The target is a pyridoxamine 5'-phosphate oxidase N-terminal domain-containing protein from Candidatus Nomurabacteria.

Target sequence: MFMDNKLLKEIITFLKGDKQKLCTVNTVTEDCKPESAFVYYTFDENLNIYFITRAGSRKYQNGLKNPNISFVTFTENPPKTLQLEGTLSVVTDPKAQRELFPELVTLATERNLVPPISQMDTSEVMFMKITPTWVRFGNFELGRNGDMFQEIKIKG

Starting binder: GKTEEEKLQEKNEETVEKFKKYFQKKLKIEGKDGLSDKKKEKILKKAIKLGFKYLKEKIKENPDLSIKQKAKWLFAHMQFELMLALR

Predicted starting complex, target first:
Amino acid sequence: MFMDNKLLKEIITFLKGDKQKLCTVNTVTEDCKPESAFVYYTFDENLNIYFITRAGSRKYQNGLKNPNISFVTFTENPPKTLQLEGTLSVVTDPKAQRELFPELVTLATERNLVPPISQMDTSEVMFMKITPTWVRFGNFELGRNGDMFQEIKIKG
Amino acid sequence: GKTEEEKLQEKNEETVEKFKKYFQKKLKIEGKDGLSDKKKEKILKKAIKLGFKYLKEKIKENPDLSIKQKAKWLFAHMQFELMLALR
């Protein structure tokens, strides 16, 4: 069973409109301390969030020990935000990796950034997936007289 | 003037030449610059072949891609196939 189709479509429209595709992901250290990092992301129609990281990165190492992770991104025009909690896992299927790699790299290249992979040991590239368990969508256009936030716990 | 097909072909040739330079740098980073010329050529040809295969599939799914976007997809797919070959 999935979240309300109207809210899902609204969130997808928001994510498609976020041209930077830059977010914060937040992991938990072994001693229960929060750590944040910026990543470029992509997503699918079920709100799974995908990103690439180094195998040596703290976010990857934290995720191996504690898969609980959160995500936040926002835009200013329109003023909207998505907060998401979920479970981190590694994408191992080569077909899935082939679909993800150009998307994540092409975004960085369009901004005249050197893709991280060009300067990394190939064995260090990890493809990551966040499976959502909770989302909160904010639309600040509604102002104080409307319901600016909608939140859903995701089963399944 | 040049046709859209000719513009794309020229851009793809340009992209492959950029990839060949990237290929040499990546071999050095991976400690693979000592491979035989025959083995290097085999890896390079496979990455290029698979890159074009994937680009054709991407164009079918996204017919409104610009020439610039097609070049970026081609380069990224060749990078990925090289990564798999060296991993």

All structures and outcomes here are computed predictions, not laboratory measurements.

## Variant 1: position 87

Q: The binder's last residue, Arg87, touches target Thr122 and hydrogen-bonds to the backbone there and at Val125. Is Arg87 to Gln predicted to engage the target more strongly?

A: No, less strongly. The model cannot place this variant reliably, perhaps because glutamine lacks arginine's reach. The starting binder remains the parent sequence, the best design so far.

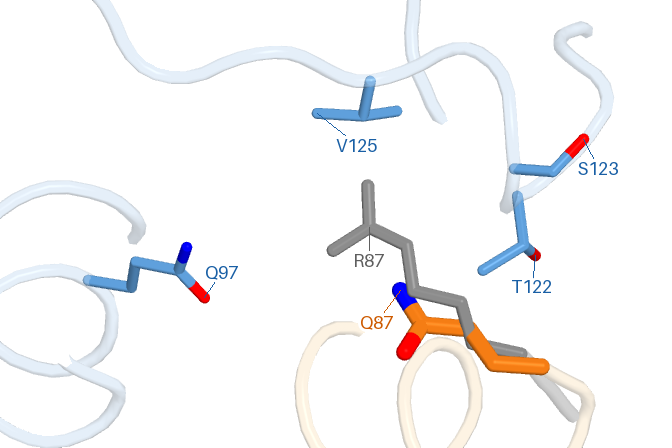
Arg87 to Gln overlaid on the parent's pose, with the old side chain gray, the new one orange, and target residues including Thr122 and Val125 blue. The close-ups each come from a single predicted structure, whose polar contacts are dashed; only those that persist from model to model count as bonds in the text.

## Variant 2: position 22

Q: Tyr22, in the binder's first helix, rests against target Ser118. Is the Tyr22 to Leu variant predicted to bind less well than the parent sequence?

A: No, about as well. Leucine keeps that contact, so the ring seems dispensable. Tyr22 stays.

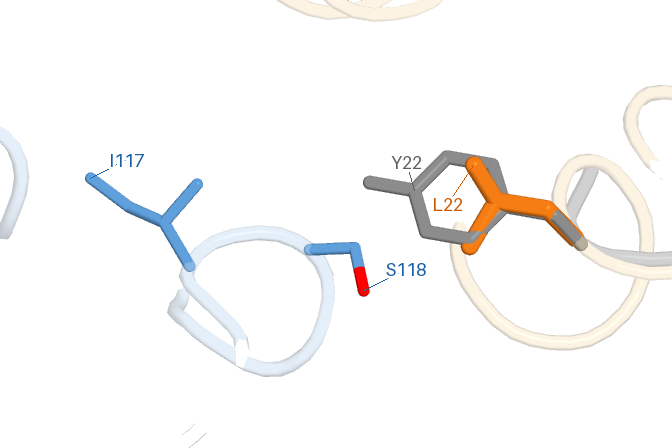
Tyr22 to Leu, with target Ile117 and Ser118.

## Variant 3: position 77

Q: His77, in the binder's third helix, lies against target Pro102. Consider His77 to Arg. Does it raise, lower or preserve predicted binding?

A: It lowers it sharply, leaving no trustworthy pose. A long, charged side chain may fit poorly beside the nonpolar proline ring.

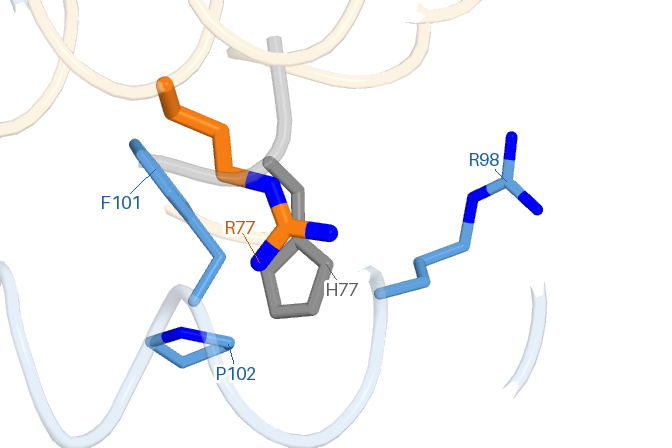
His77 to Arg, with target Arg98, Phe101 and Pro102.

## Variant 4: position 26

Q: Lys26, in the first helix, hydrogen-bonds to the target backbone at Ile117 and Met120. Could you check whether Lys26 to Arg gives the target a stronger predicted partner?

A: Yes, a stronger one, and it becomes the parent sequence. Arginine keeps both bonds, and its several donors may suit backbone carbonyls better. Elsewhere, binder Lys58 gains a salt bridge to target Glu103, while binder Arg87 loses its backbone bonds.

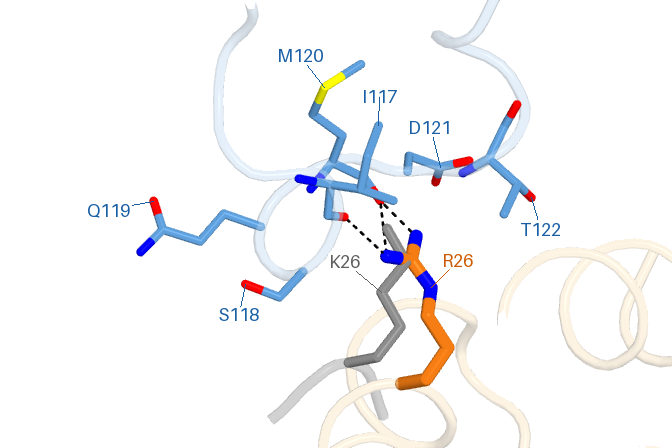
Lys26 to Arg, with target Ile117 through Thr122.

## Variant 5: position 83

Q: Met83, in the third helix, nestles against target Phe101, Thr122 and Phe127. With Met83 to Gln, would the modelled complex be more or less stable?

A: Much less stable. The pose shifts, and glutamine meets target Glu124 and Val125, bonding to the latter's backbone. Binder Arg26 and Glu30 each lose a backbone bond. A polar amide is probably a poor match for the two phenylalanines.

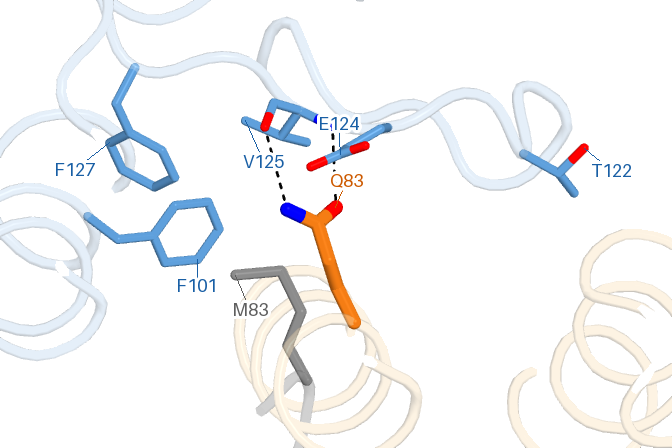
Met83 to Gln, with target Phe101, Glu124, Val125 and Phe127.

## Variant 6: position 26

Q: Binder Arg26 bonds to the backbone of target Ile117 and Met120. Will Arg26 to Met let the binder engage more strongly in the model?

A: No, less strongly. Methionine touches target Asp121 and Thr122 but cannot donate those hydrogen bonds, which likely explains the drop.

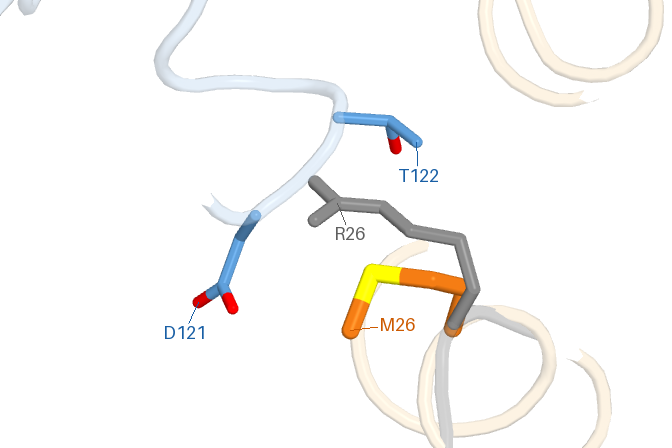
Arg26 to Met, with the old binder overlaid on the new pose beside target Asp121 and Thr122.

## Variant 7: position 76

Q: Ala76, in the third helix, sits against target Pro102. Is the Ala76 to Trp variant expected to bind less well than the parent sequence?

A: Yes, far less well, and its placement is uncertain. There is probably no room for tryptophan where the two helices meet.

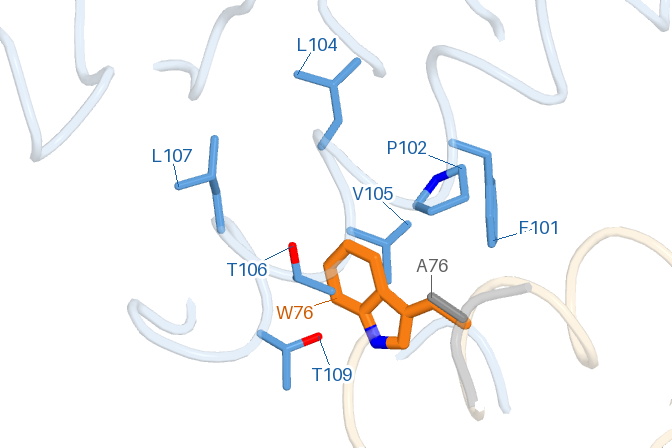
Ala76 to Trp overlaid on the parent's pose, with target Phe101, Pro102, Val105 and Thr106.

## Variant 8: position 77

Q: Binder His77 still contacts target Pro102. Consider His77 to Asn. Does it raise, lower or preserve predicted binding?

A: It raises it, and the edit is carried forward. Asparagine only grazes the proline, so added contact is not the explanation. Given the arginine result, a compact, neutral residue may simply fit more easily.

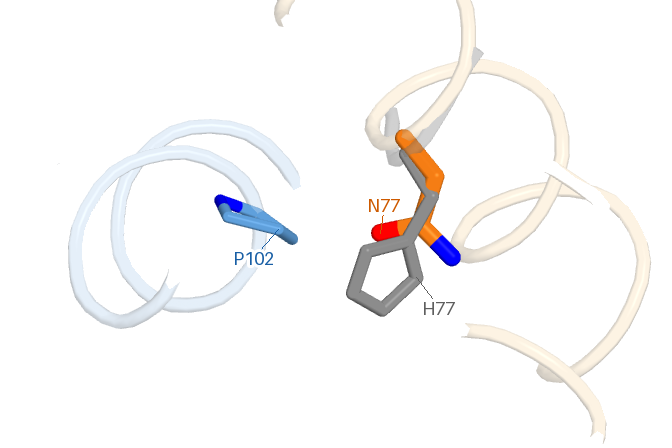
His77 to Asn, with target Pro102.

## Variant 9: position 79

Q: Gln79, in the third helix, leans on target Phe101. Does Gln79 to Lys give the target a stronger predicted partner?

A: No, a much weaker one. Lysine still touches Phe101 and also reaches target Ser118, so the contacts do not explain the loss. Burying a charge may be the cost.

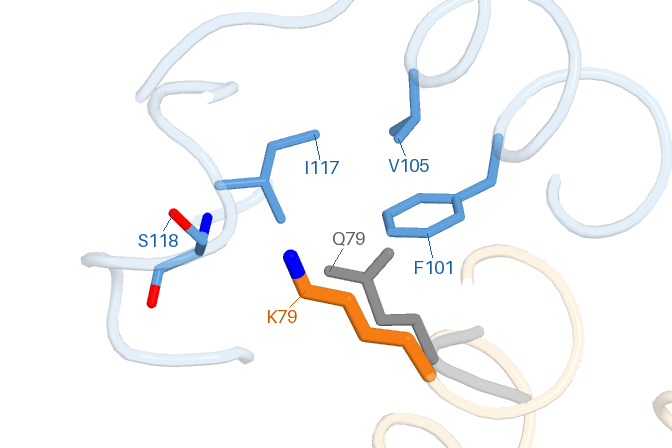
Gln79 to Lys, with target Phe101 and Ser118.

## Variant 10: positions 26, 76 and 84

Q: Binder Arg26 now bonds to the backbone of target Ser118 and Met120, Ala76 meets target Pro102, and third-helix Leu84 brushes target Pro94, Gln97 and Arg98. With Arg26 to Leu, Ala76 to Gly and Leu84 to Phe, would the modelled complex be more or less stable?

A: Much less stable. The pose shifts, all three new residues make only glancing contact, and binder Phe80 and Met83 leave target Phe127. Lost hydrogen bonds and a glycine-loosened helix could both contribute, but no edit can be singled out.

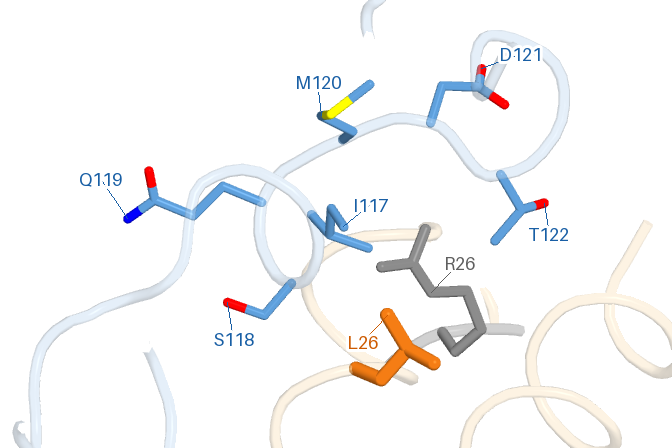
Arg26 to Leu, with target Ile117 through Thr122.

## Variant 11: position 72

Q: Lys72, in the third helix, hydrogen-bonds to the backbone of target Thr109. Is Lys72 to Leu expected to engage the target more strongly?

A: No, less strongly. Leucine touches target Thr109 and Glu110 without that bond, and binder Glu30 lets go of target Thr122. A positive donor probably suits this acidic neighborhood better.

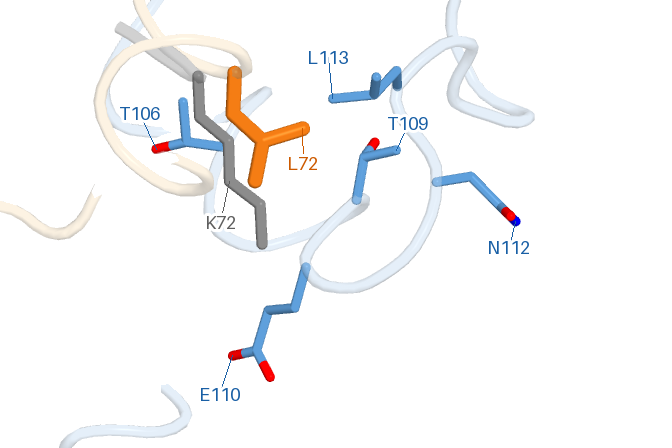
Lys72 to Leu, with target Thr109 and Glu110.

## Variant 12: positions 30, 69 and 76

Q: First-helix Glu30 hydrogen-bonds to target Thr122 while lying beside the like-charged target Asp121. In the third helix, Gln69 skims target Glu110 and Ala76 meets target Pro102. Do Glu30 to Gln, Gln69 to Arg and Ala76 to Glu together make the binder bind less well in the model?

A: Yes, far less well, with no dependable pose. A charge in the tight space at 76 is one suspect, though the edits cannot be separated.

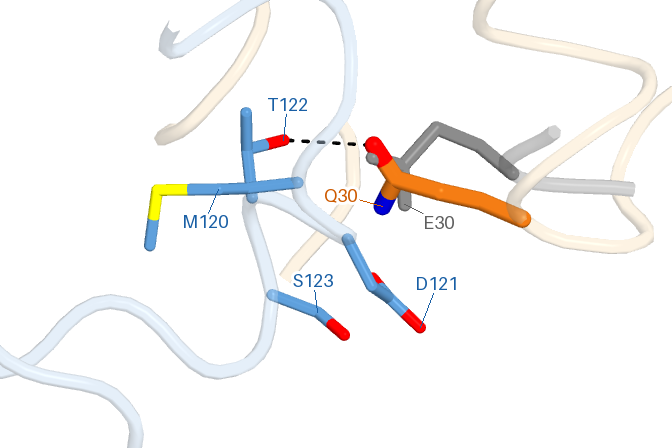
Glu30 to Gln, with target Asp121 and Thr122.

## Variant 13: positions 66, 73 and 84

Q: Binder Ser66, in a loop, has no lasting target contact. Third-helix Trp73 covers target Pro102 and Glu103, and Leu84 lightly touches target Pro94, Gln97 and Arg98. Consider Ser66 to Thr, Trp73 to His and Leu84 to Met. Do they raise, lower or preserve predicted binding?

A: They raise it, and all three enter the parent sequence. Thr66 stays clear of the target, His73 keeps only Pro102, and Met84 settles against Pro94. A smaller ring or a more flexible chain may help, but the credit belongs to the set.

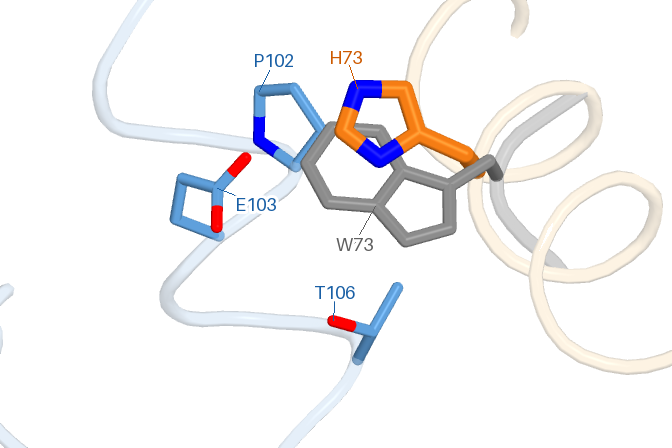
Trp73 to His, with target Pro102, Glu103 and Thr106.

## Variant 14: position 75

Q: Phe75, in the third helix, makes no consistent target contact. Does Phe75 to Glu give the target a stronger predicted partner?

A: No, a weaker one. Glutamate makes no steady contact either, so the cause may lie in the binder's own packing.

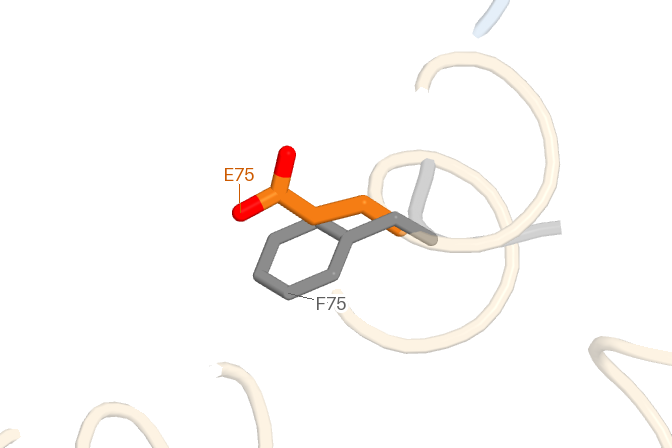
Phe75 to Glu, with no target residue close enough to draw.

## Variant 15: position 19

Q: Phe19, in the first helix, has no regular target partner. With Phe19 to Leu, would the modelled complex be more or less stable?

A: About equally stable, so Phe19 stays. Leucine also remains off the interface. Binder Arg26 and Ile29 gain contacts while Met83 and Met84 lose some, perhaps an even trade.

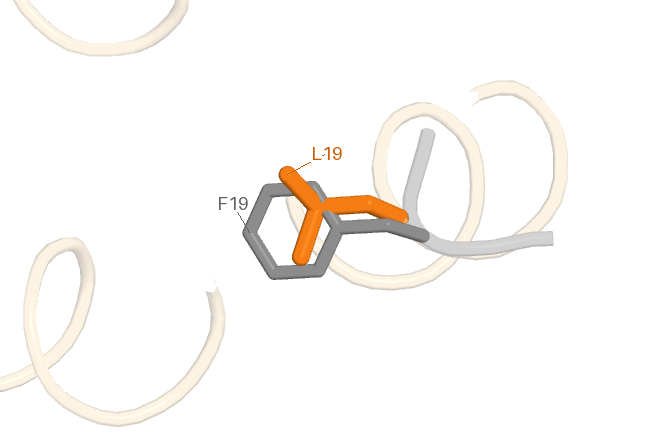
Phe19 to Leu, with no target residue nearby.

## Variant 16: position 18

Q: Lys18, also in the first helix, has no persistent target contact. Is Lys18 to Val predicted to engage the target more strongly?

A: No, about as strongly. Valine likewise finds no partner, which probably explains the indifference. Lys18 stays.

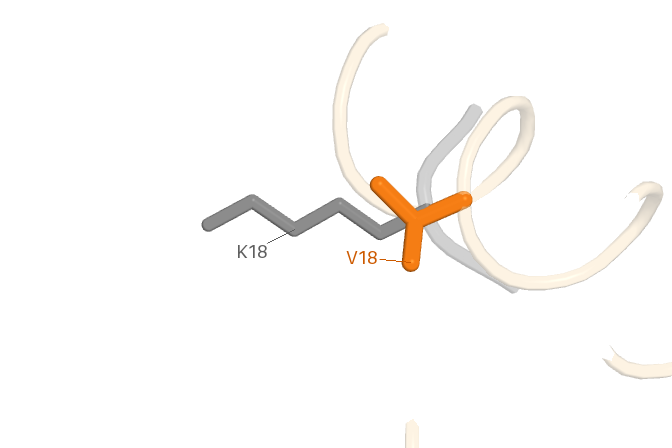
Lys18 to Val, with no target residue in range.

## Variant 17: positions 30, 76 and 80

Q: Binder Glu30 holds target Thr122, Ala76 meets target Pro102, and third-helix Phe80 lies among target Gln97, Arg98, Phe101 and Phe127. Is the variant with Glu30 to Lys, Ala76 to Gly and Phe80 to Gln expected to bind less well?

A: Yes, far less well, and the model settles on no reliable arrangement. Losing the aromatic ring plausibly matters, but all three edits could contribute.

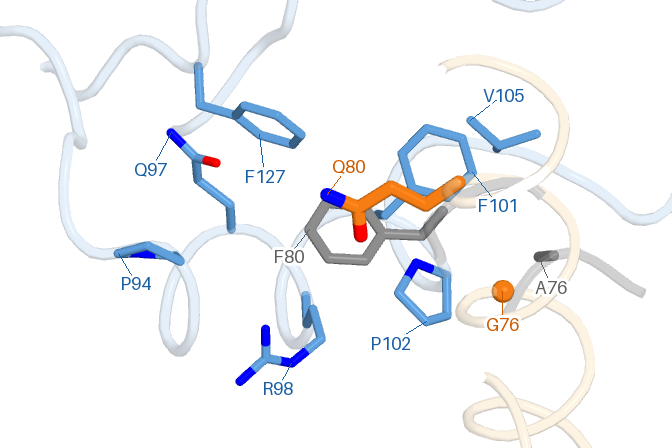
Phe80 to Gln and Ala76 to Gly, with target Gln97, Arg98, Phe101, Pro102 and Phe127.

## Variant 18: position 80

Q: Binder Phe80 contacts target Gln97, Arg98, Phe101 and Phe127. Consider Phe80 to His alone. Does it raise, lower or preserve predicted binding?

A: It lowers it greatly. Histidine keeps the first three contacts but misses Phe127, and binder Met84 leaves target Pro94. The site seems to need a larger, less polar ring.

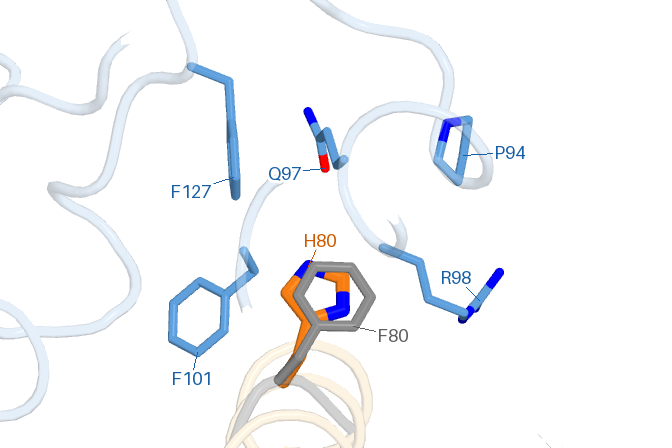
Phe80 to His, with target Gln97, Arg98, Phe101 and Phe127.

## What the predictions favor

The best design is variant 13, carrying Lys26 to Arg, Ser66 to Thr, Trp73 to His, His77 to Asn and Leu84 to Met. It is predicted to bind far better than the starting binder, with a confidently modelled interface.

Final binder: GKTEEEKLQEKNEETVEKFKKYFQKRLKIEGKDGLSDKKKEKILKKAIKLGFKYLKEKIKENPDLTIKQKAKHLFANMQFELMMALR

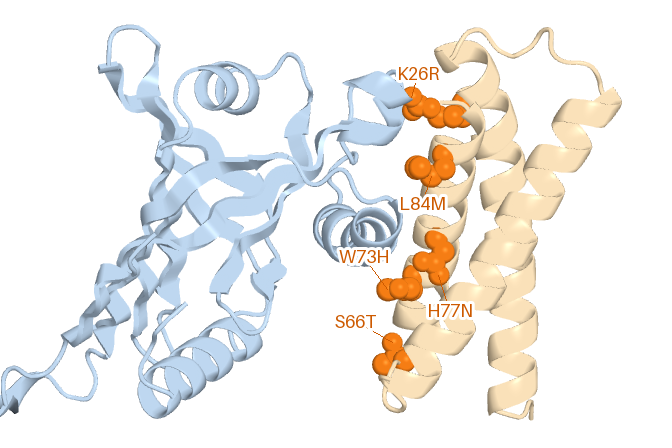
The final complex, with the target pale blue, the binder pale orange and the side chains that differ from the start as orange spheres.

The predictions favor a hydrophobic center, with binder Phe80 and Met83 covering the target's patch around Phe101, Val125 and Phe127, and neutral Gln79 alongside. Facing target Pro102, they favor compact residues: Ala76 and Asn77.

Around that center, they favor positive hydrogen-bond donors: binder Arg26 for the target backbone at Ser118 and Met120, and Lys72 near target Thr109 and Glu110. Binder Arg87, which ends up bonded to target Gln97, fares better than glutamine. The final model also has binder Glu30 bonded to target Thr122, and salt bridges from binder Lys58 and Glu81 to target Glu103 and Arg98, respectively, though none of these three is tested alone.

The predictions argue against polar replacements at binder positions 80 and 83, bulk at 76, long positive side chains at 77 and 79, nonpolar residues at 26 and 72, and an acid in place of Phe75.